# Side-chain replacements in an antibody Fv against a TfoX N-terminal domain-containing protein

The target is a TfoX N-terminal domain-containing protein from Paenibacillus.

Target sequence: MLYIGKLCLKYEGKAFASFFEEEMVFKLSGAPHANALQLAGAQLFDPSGKKRPMKDWVQVPYAHVESWMDYAEAALNQLREAGA

Starting Fv, numbered sequentially along each chain (H: heavy, L: light; target residues are unprefixed): VH: EVQLQESGPSLVKPSQTLSLTCSVTGDSVTSDYWSWIRKFPGNKLEYMGYISISGETYYHPSLKSRISITRDTSKNQHYLQLSSVTTEDTATYYCANVDGEYWGEGTLVTVSA VL: DIVLTQSPATLSVTPGDSVSLSCRASQSVIMFLHWYQQKSHESPRLLIKYLRIRESGIPSRFSGSGSGTDFTLSINSVETEDFGMYFCQQSLEDPDTFGGGTKLEIK

Backbone model:
Amino acid sequence: MLYIGKLCLKYEGKAFASFFEEEMVFKLSGAPHANALQLAGAQLFDPSGKKRPMKDWVQVPYAHVESWMDYAEAALNQLREAGA
Amino acid sequence: EVQLQESGPSLVKPSQTLSLTCSVTGDSVTSDYWSWIRKFPGNKLEYMGYISISGETYYHPSLKSRISITRDTSKNQHYLQLSSVTTEDTATYYCANVDGEYWGEGTLVTVSA
Amino acid sequence: DIVLTQSPATLSVTPGDSVSLSCRASQSVIMFLHWYQQKSHESPRLLIKYLRIRESGIPSRFSGSGSGTDFTLSINSVETEDFGMYFCQQSLEDPDTFGGGTKLEIK
């Protein structure tokens, strides 16, 4: 079941994307992960601010809002493949 | 303004089915994800499951064989059924939207012989 | 299931004190950690969602912080209406789970 919340997306009960403080955060691996990190202002998600970033979660600024759906789809497809 | 209200019997005998209604006002029952949560004696909270906007359901694995969450769009209500209850199902039952923004007042259900 | 462990079980304070309530997750929940208040004879009330976002109408004296597995709810200058139970909840992975709660009580 795909869950489409106000701030969060889940697939089969697992979150893979979230809106956070006017930016989006996506669980990514492989090429989508590398490509997202190349976007200006994108970074590994570090909610504490103490340089302890989450390795699989990439924060993508609003400046790249046109790409947000593409990264959400990539994250979803990676979850579908992992569950296959 | 969205309001939720639980209703149903406060006393249920062991082996029977617990049936509760959540009445929704101020929003359509098809416009959000609706959940059931219960609070046991001792302040332990358990997330029981939810019904999606499309009518699909998720149930806590420990309850999956005994739980049913359904809705009636014409009455703007959603429902909990929990079969084969025991005294361990004694709790205060809440309905809420999944995001936790709106909660009913809660209803104490006691399972006793 | 992801287990959330809250500490201390009880916190006794005087109005005006500042306090911190701890929630520790059995595995990383990223930012999918939320805080609820429940006063006697009331329903749970969402305070903080997604690590540190205050719900509408929640006073600025409430704040959330933390990372991965260790999370804190801070109440700056406790007011008399703040006494009650506080629960953390994770929504990273179904089933959603709650911590065991911290009781904030008057000293």

All structures, and all reported gains, losses and neutral effects, are computational estimates rather than measurements.

## Round 1: H:Y50W + H:S52P + L:R52P

Introducing H:Y50W + H:S52P + L:R52P sharply decreases predicted affinity. In the starting template, H:Y50 rests against M1 and H:S52 grazes it. L:R52, in CDR-L2, contacts F20, forms a salt bridge with E21 and hydrogen-bonds to the P47 backbone. Proline cannot supply these polar bonds, but the variant has no reliable binding geometry and the cause is not isolated.

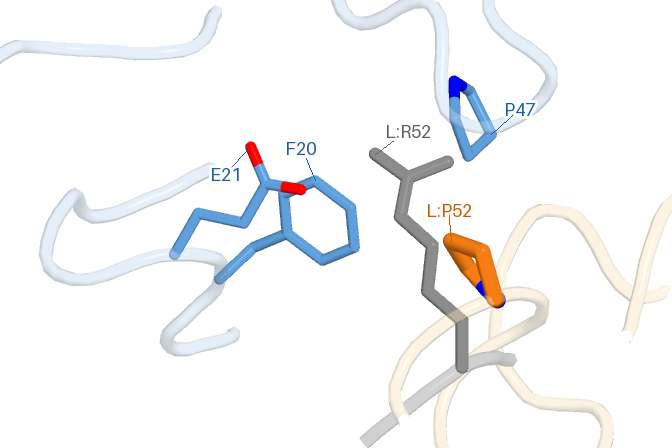
L:R52P beside F20, E21 and P47, with the old side chain gray, the new one orange and target residues blue. Dashes in these pictures mark polar contacts in a single prediction; the text goes by what most predictions agree on, which may be fewer bonds.

## Round 2: H:Y33M + L:Y50R + L:L51E

With H:Y33M + L:Y50R + L:L51E, the binder is predicted to underperform the template badly. H:Y33, in CDR-H1, normally lies against Y3 and hydrogen-bonds to the I4 backbone. In CDR-L2, L:Y50 contacts L7 and C8, while L:L51 contacts F20 and P47. The variant cannot be placed with confidence; losing a hydroxyl and putting charge against nonpolar residues could both contribute.

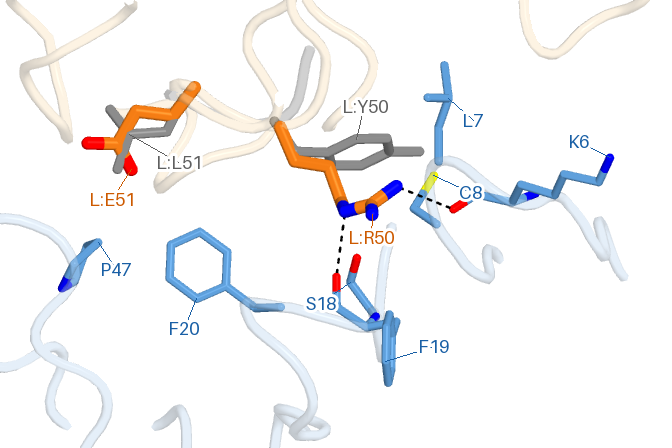
L:Y50R + L:L51E with K6, L7, C8, S18, F19, F20 and P47.

## Round 3: L:Y50E

If L:Y50E is adopted, the template is expected to be outperformed. The glutamate keeps the L7 contact, trades C8 for F20 and hydrogen-bonds to S18. Elsewhere, H:D99 gains a hydrogen bond to the K6 backbone, and L:M31 reaches S18 and W57. A slimmer side chain that accepts a hydrogen bond may let the loops settle closer. This variant becomes the template.

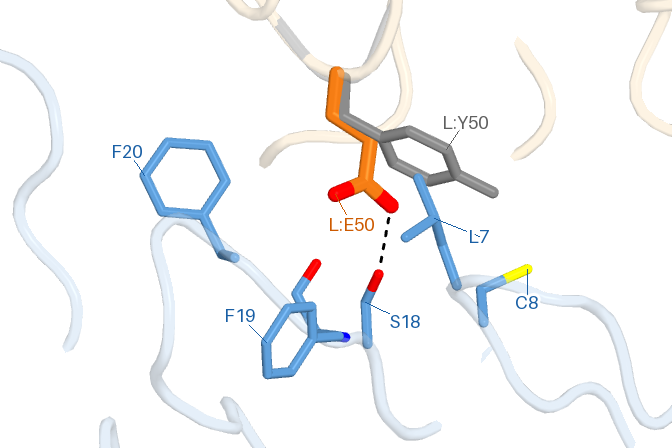
L:Y50E with L7, C8, S18, F19 and F20.

## Round 4: H:S52P + H:Y58W

As a variant of the template, H:S52P + H:Y58W is a much weaker predicted binder. Both original CDR-H2 residues only brush M1, and neither replacement engages the target consistently. H:Y50 picks up Y3 and L:E93 picks up K14. These small shifts do not explain the loss, although proline might distort the loop.

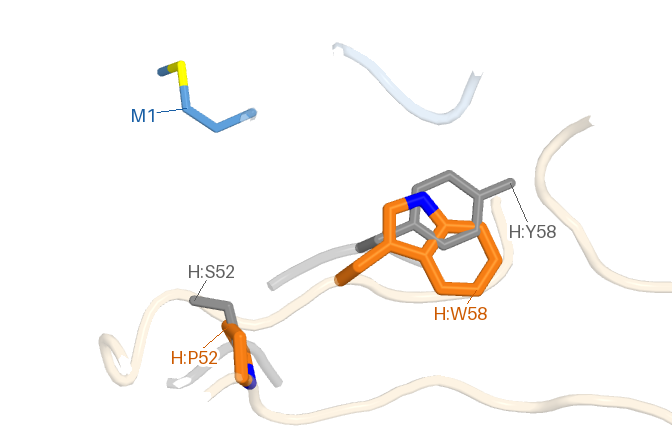
H:Y58W + H:S52P near M1.

## Round 5: L:I30T

Introducing L:I30T lowers predicted affinity. This CDR-L1 isoleucine sits against F45, M54 and W57, whereas threonine retains only M54 and W57. The smaller, more polar side chain probably covers this hydrophobic patch less well.

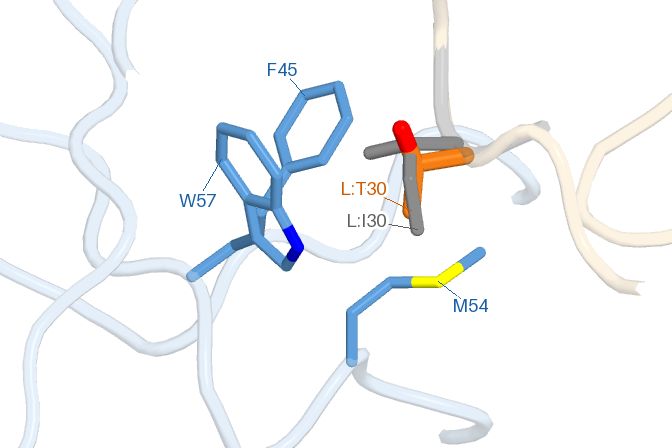
L:I30T with F45, M54 and W57.

## Round 6: H:E101L + L:S28G + L:S91R

The H:E101L + L:S28G + L:S91R variant falls far below the template in the predictions. H:E101, in CDR-H3, normally lies against K6 and pairs with its charge, while L:S28 has no persistent contact. L:S91, in CDR-L3, hydrogen-bonds to K10 through its backbone. Arginine there might crowd or repel the lysine, but no dependable complex emerges to separate the effects.

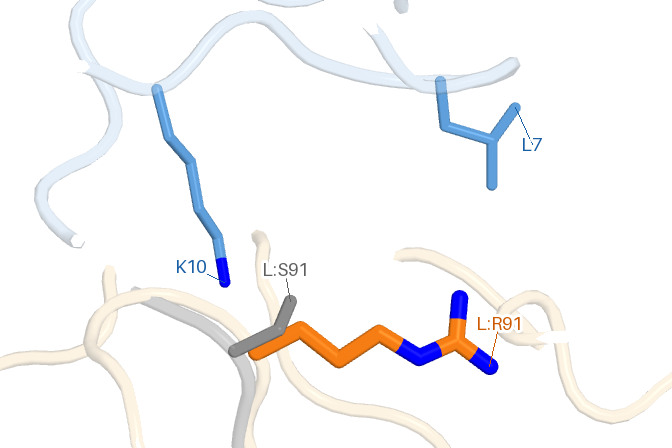
L:S91R with L7 and K10.

## Round 7: L:S28Y + L:F32E

If L:S28Y + L:F32E goes ahead, the template is expected to remain by far the better binder. Both positions lie in CDR-L1. L:S28 makes no lasting contact, but L:F32 nestles among C8, A15, S18 and W57. Exchanging that ring for a carboxylate in largely nonpolar surroundings is a plausible cost, though the variant's placement is uncertain.

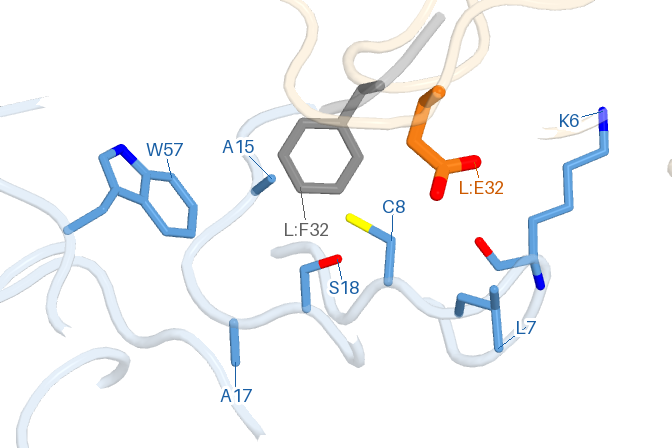
L:F32E with K6, L7, C8, A15, A17, S18 and W57.

## Round 8: H:Y33F + H:S52E

As a variant of the template, H:Y33F + H:S52E is predicted to bind far more weakly. Phenylalanine keeps the ring that meets Y3 but lacks the hydroxyl for bonding to the I4 backbone. H:S52E adds charge at the fringe near M1. With no trustworthy model of the complex, either could be responsible.

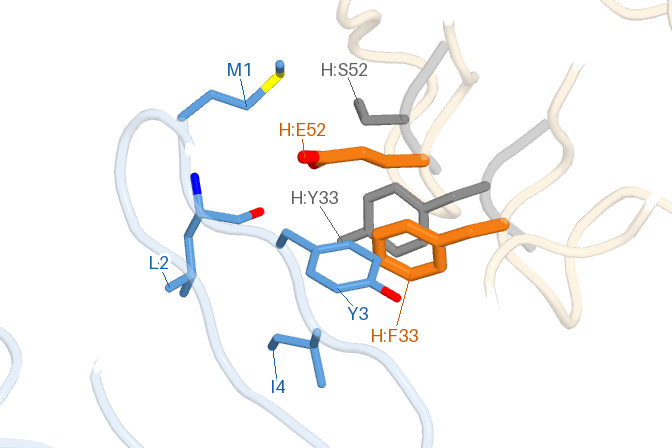
H:Y33F + H:S52E with M1, L2, Y3 and I4.

## Round 9: H:D99G + L:L51V

Introducing H:D99G + L:L51V greatly reduces predicted affinity, and the binding mode becomes unresolved. In the template, H:D99 of CDR-H3 hydrogen-bonds to Y3 and the K6 backbone. Glycine removes its carboxylate, while valine shortens the side chain that meets F20 and P47. Both may weaken the fit.

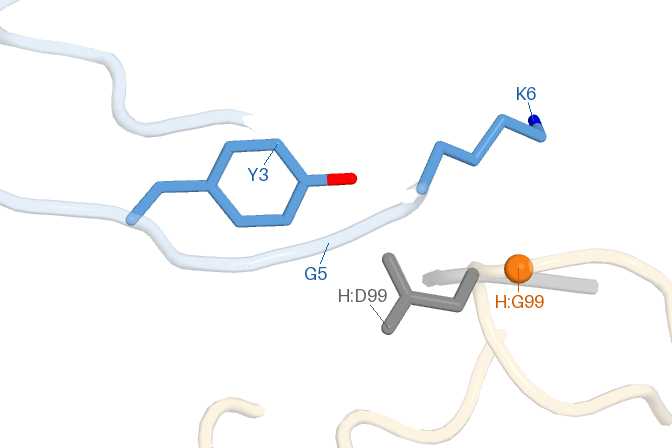
H:D99G with Y3, G5 and K6.

## Round 10: H:Y102W + L:I53R

Carrying H:Y102W + L:I53R, the binder is predicted to outperform the template by a wide margin. H:Y102, in CDR-H3, only skims K6, and tryptophan makes no consistent contact. In CDR-L2, L:I53 lies against F20 and E21, whereas arginine reaches L7; L:E50 also loses F20. The contacts do not account for so large a gain. Both replacements enter the template.

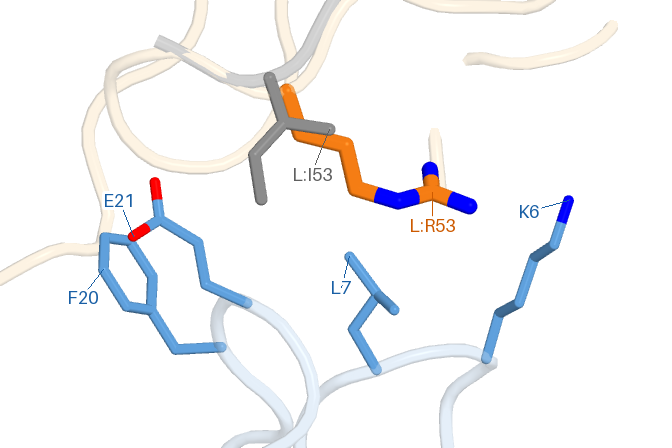
L:I53R with K6, L7, F20 and E21.

## Round 11: H:D99E + H:E101D + L:D96E

If H:D99E + H:E101D + L:D96E is adopted, the template is expected to be surpassed. H:E99 keeps the hydrogen bond to Y3 but loses the one to the K6 backbone. H:D101 retains the K6 salt bridge without the accompanying packing, and L:E96, in CDR-L3, retains the K10 salt bridge. Charge is conserved, so altered reach may suit these partners better. All three are carried forward, with no individual credit assignable.

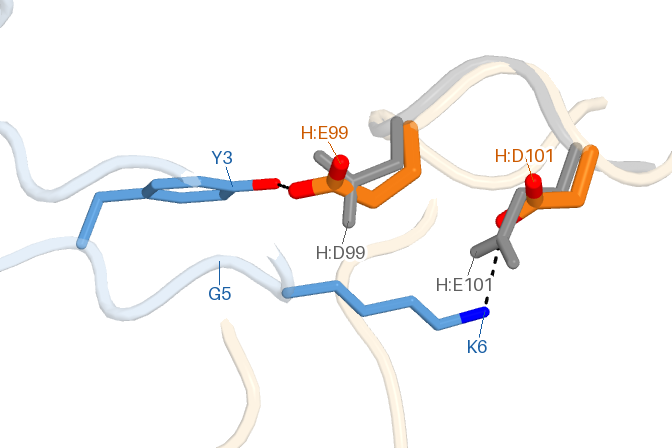
H:D99E + H:E101D with Y3, G5 and K6.

## Round 12: H:D101G

As a variant of the template, H:D101G is predicted to be about equally effective. Glycine gives up the K6 salt bridge and forms no stable contact in its place. That ion pair therefore appears to contribute little here. The template keeps aspartate.

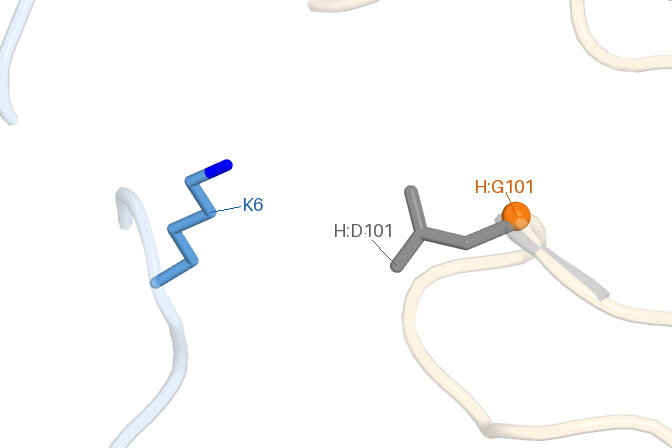
H:D101G beside K6.

## Round 13: H:Y33S

Introducing H:Y33S causes a large drop in predicted affinity and leaves no reliable binding geometry. Serine has a hydroxyl, but it lacks the ring that meets Y3 and is probably too short to reach the I4 backbone. This lone replacement shows that the position matters, without separating the roles of ring and hydrogen bond.

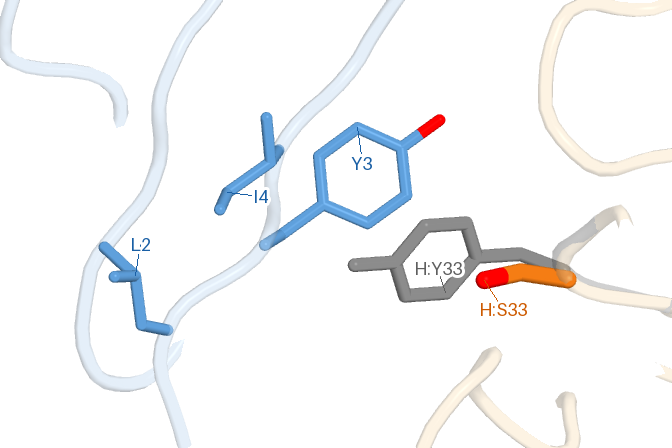
H:Y33S laid onto the earlier design's pose, with L2, Y3 and I4.

## Round 14: H:E99D + L:E50Y + L:E96D

With H:E99D + L:E50Y + L:E96D, the binder is predicted to fall well short of the template. Each replacement restores a starting residue. H:D99 still bonds to Y3 and L:D96 still pairs with K10, while L:Y50 keeps L7 and regains C8 but forfeits the S18 hydrogen bond. This agrees with round 3, although the shorter acids may share the cost.

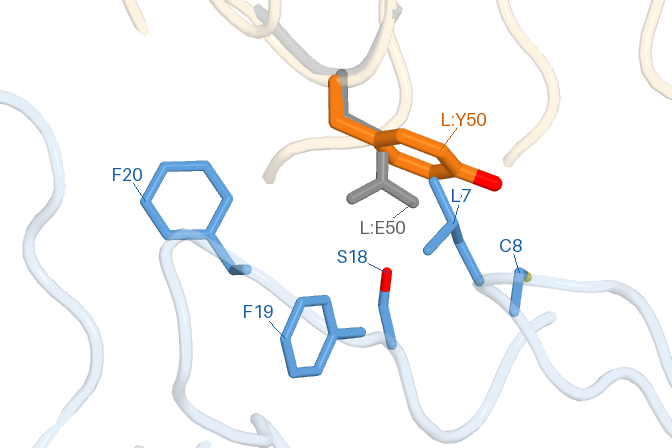
L:E50Y with L7, C8, S18, F19 and F20.

## Round 15: L:I30Y + L:F32L

If L:I30Y + L:F32L goes ahead, the template is expected to stay far ahead. L:Y30 contacts M54 and W57 but misses F45, as threonine does, suggesting that shape matters more than size. L:L32 keeps only C8, losing A15, S18 and W57. Leucine apparently cannot span the surface that the phenylalanine ring covers.

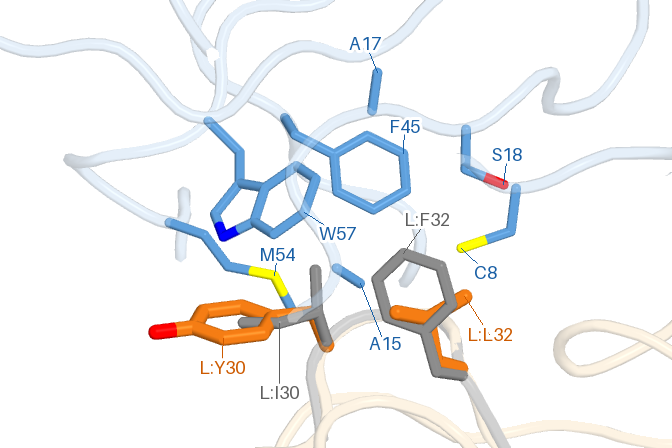
L:F32L + L:I30Y with C8, A15, A17, S18, F45, M54 and W57.

## Round 16: L:I30L + L:L51K + L:L92F

As a variant of the template, L:I30L + L:L51K + L:L92F is a far poorer predicted binder, with no convincing placement. Leucine changes the branching against F45, M54 and W57, and lysine brings charge to F20 and P47. L:L92, in CDR-L3, normally forms a main-chain hydrogen bond with A15, which a bulkier ring might disturb. The individual effects remain unknown.

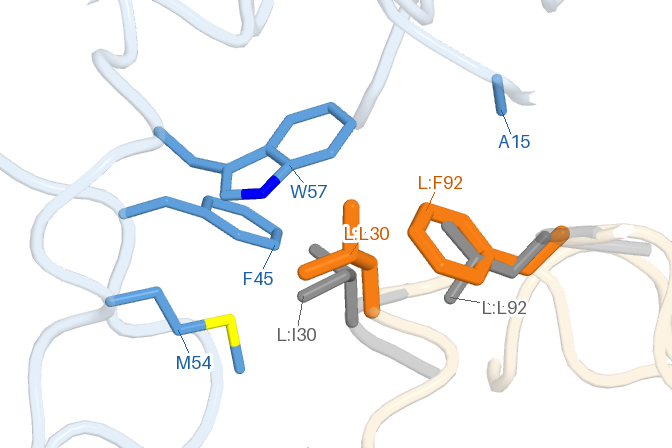
L:I30L + L:L92F laid onto the earlier design's pose, with A15, F45, M54 and W57.

## Round 17: H:S52G + L:R52L

Introducing H:S52G + L:R52L markedly lowers predicted affinity. The binder shifts on the target, and neither new residue holds a contact. H:S52 gives up only a marginal approach to M1, whereas L:R52 loses F20, the E21 salt bridge and the P47 backbone hydrogen bond. The arginine may anchor the orientation, though it is not tested alone.

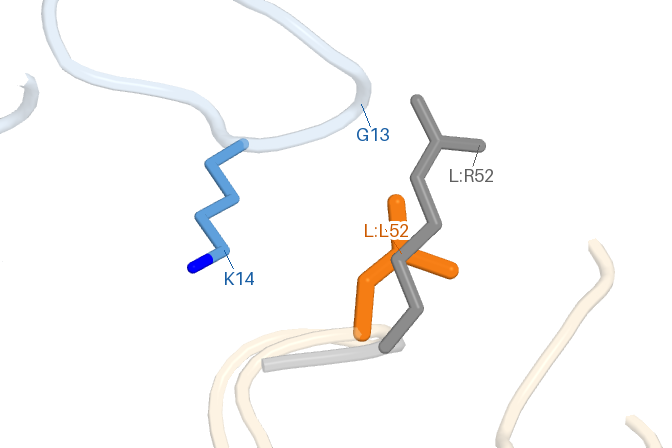
L:R52L with G13 and K14, the old binder laid onto the new pose.

## Round 18: H:T57R + L:R53I

The H:T57R + L:R53I variant is predicted to underperform the template. H:57, in CDR-H2, only grazes M1 with either side chain. L:I53 leaves L7 and returns to F20 and E21. L:E50 regains F20, and H:E99 adds a G5 contact and a K6 backbone hydrogen bond, yet these additions do not yield a better design. Together with round 10, this suggests a preference for L:R53, although neither round isolates it.

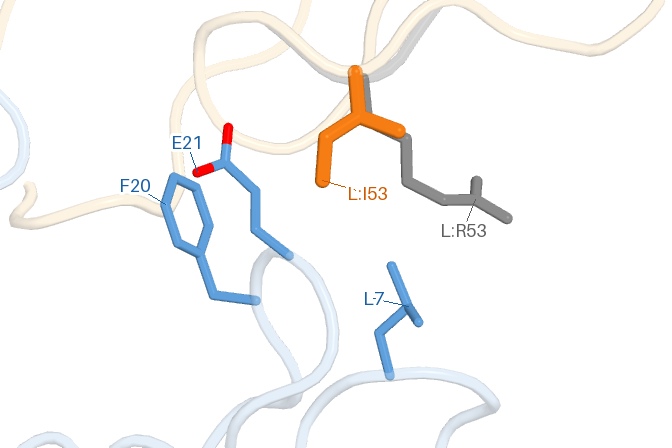
L:R53I with L7, F20 and E21.

## Final design

The best design is the template from round 11, carrying H:D99E + H:E101D + H:Y102W + L:Y50E + L:I53R + L:D96E. It is predicted to bind far better than the starting Fv, with a confidently modelled interface.

Final sequence: VH: EVQLQESGPSLVKPSQTLSLTCSVTGDSVTSDYWSWIRKFPGNKLEYMGYISISGETYYHPSLKSRISITRDTSKNQHYLQLSSVTTEDTATYYCANVEGDWWGEGTLVTVSA VL: DIVLTQSPATLSVTPGDSVSLSCRASQSVIMFLHWYQQKSHESPRLLIKELRRRESGIPSRFSGSGSGTDFTLSINSVETEDFGMYFCQQSLEDPETFGGGTKLEIK

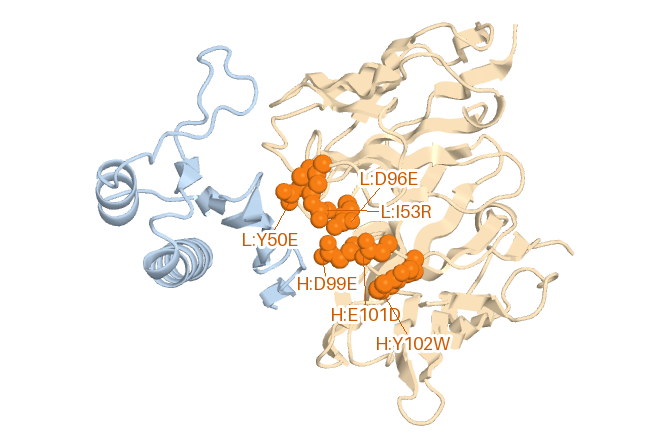
The final complex, with the target pale blue, the binder pale orange and side chains that differ from the start as orange spheres.

## What the predictions favor

The predictions favor a close hydrophobic fit from the light chain: isoleucine at L:30 against F45, M54 and W57, phenylalanine at L:32 against C8, A15, S18 and W57, and leucine at L:51 against F20 and P47. L:M31, never varied, spans these patches.

Around them, the favored polar residues are glutamate at L:50 for S18, arginine at L:52 for E21 and the P47 backbone, and probably arginine at L:53 beside L7. CDR-L3 presents the acids L:D94 and L:E96 to K10, with backbone hydrogen bonds to K10, G13 and A15. The heavy chain needs tyrosine at H:33 for Y3 and I4, and appears to prefer an acid at H:99 for Y3. The H:101 salt bridge with K6 seems dispensable.

The clearest replacements to avoid are serine at H:33 and threonine at L:30. Evidence from combined replacements also argues against reshaping or charging the hydrophobic residues, removing L:R52, or placing proline in CDR-H2.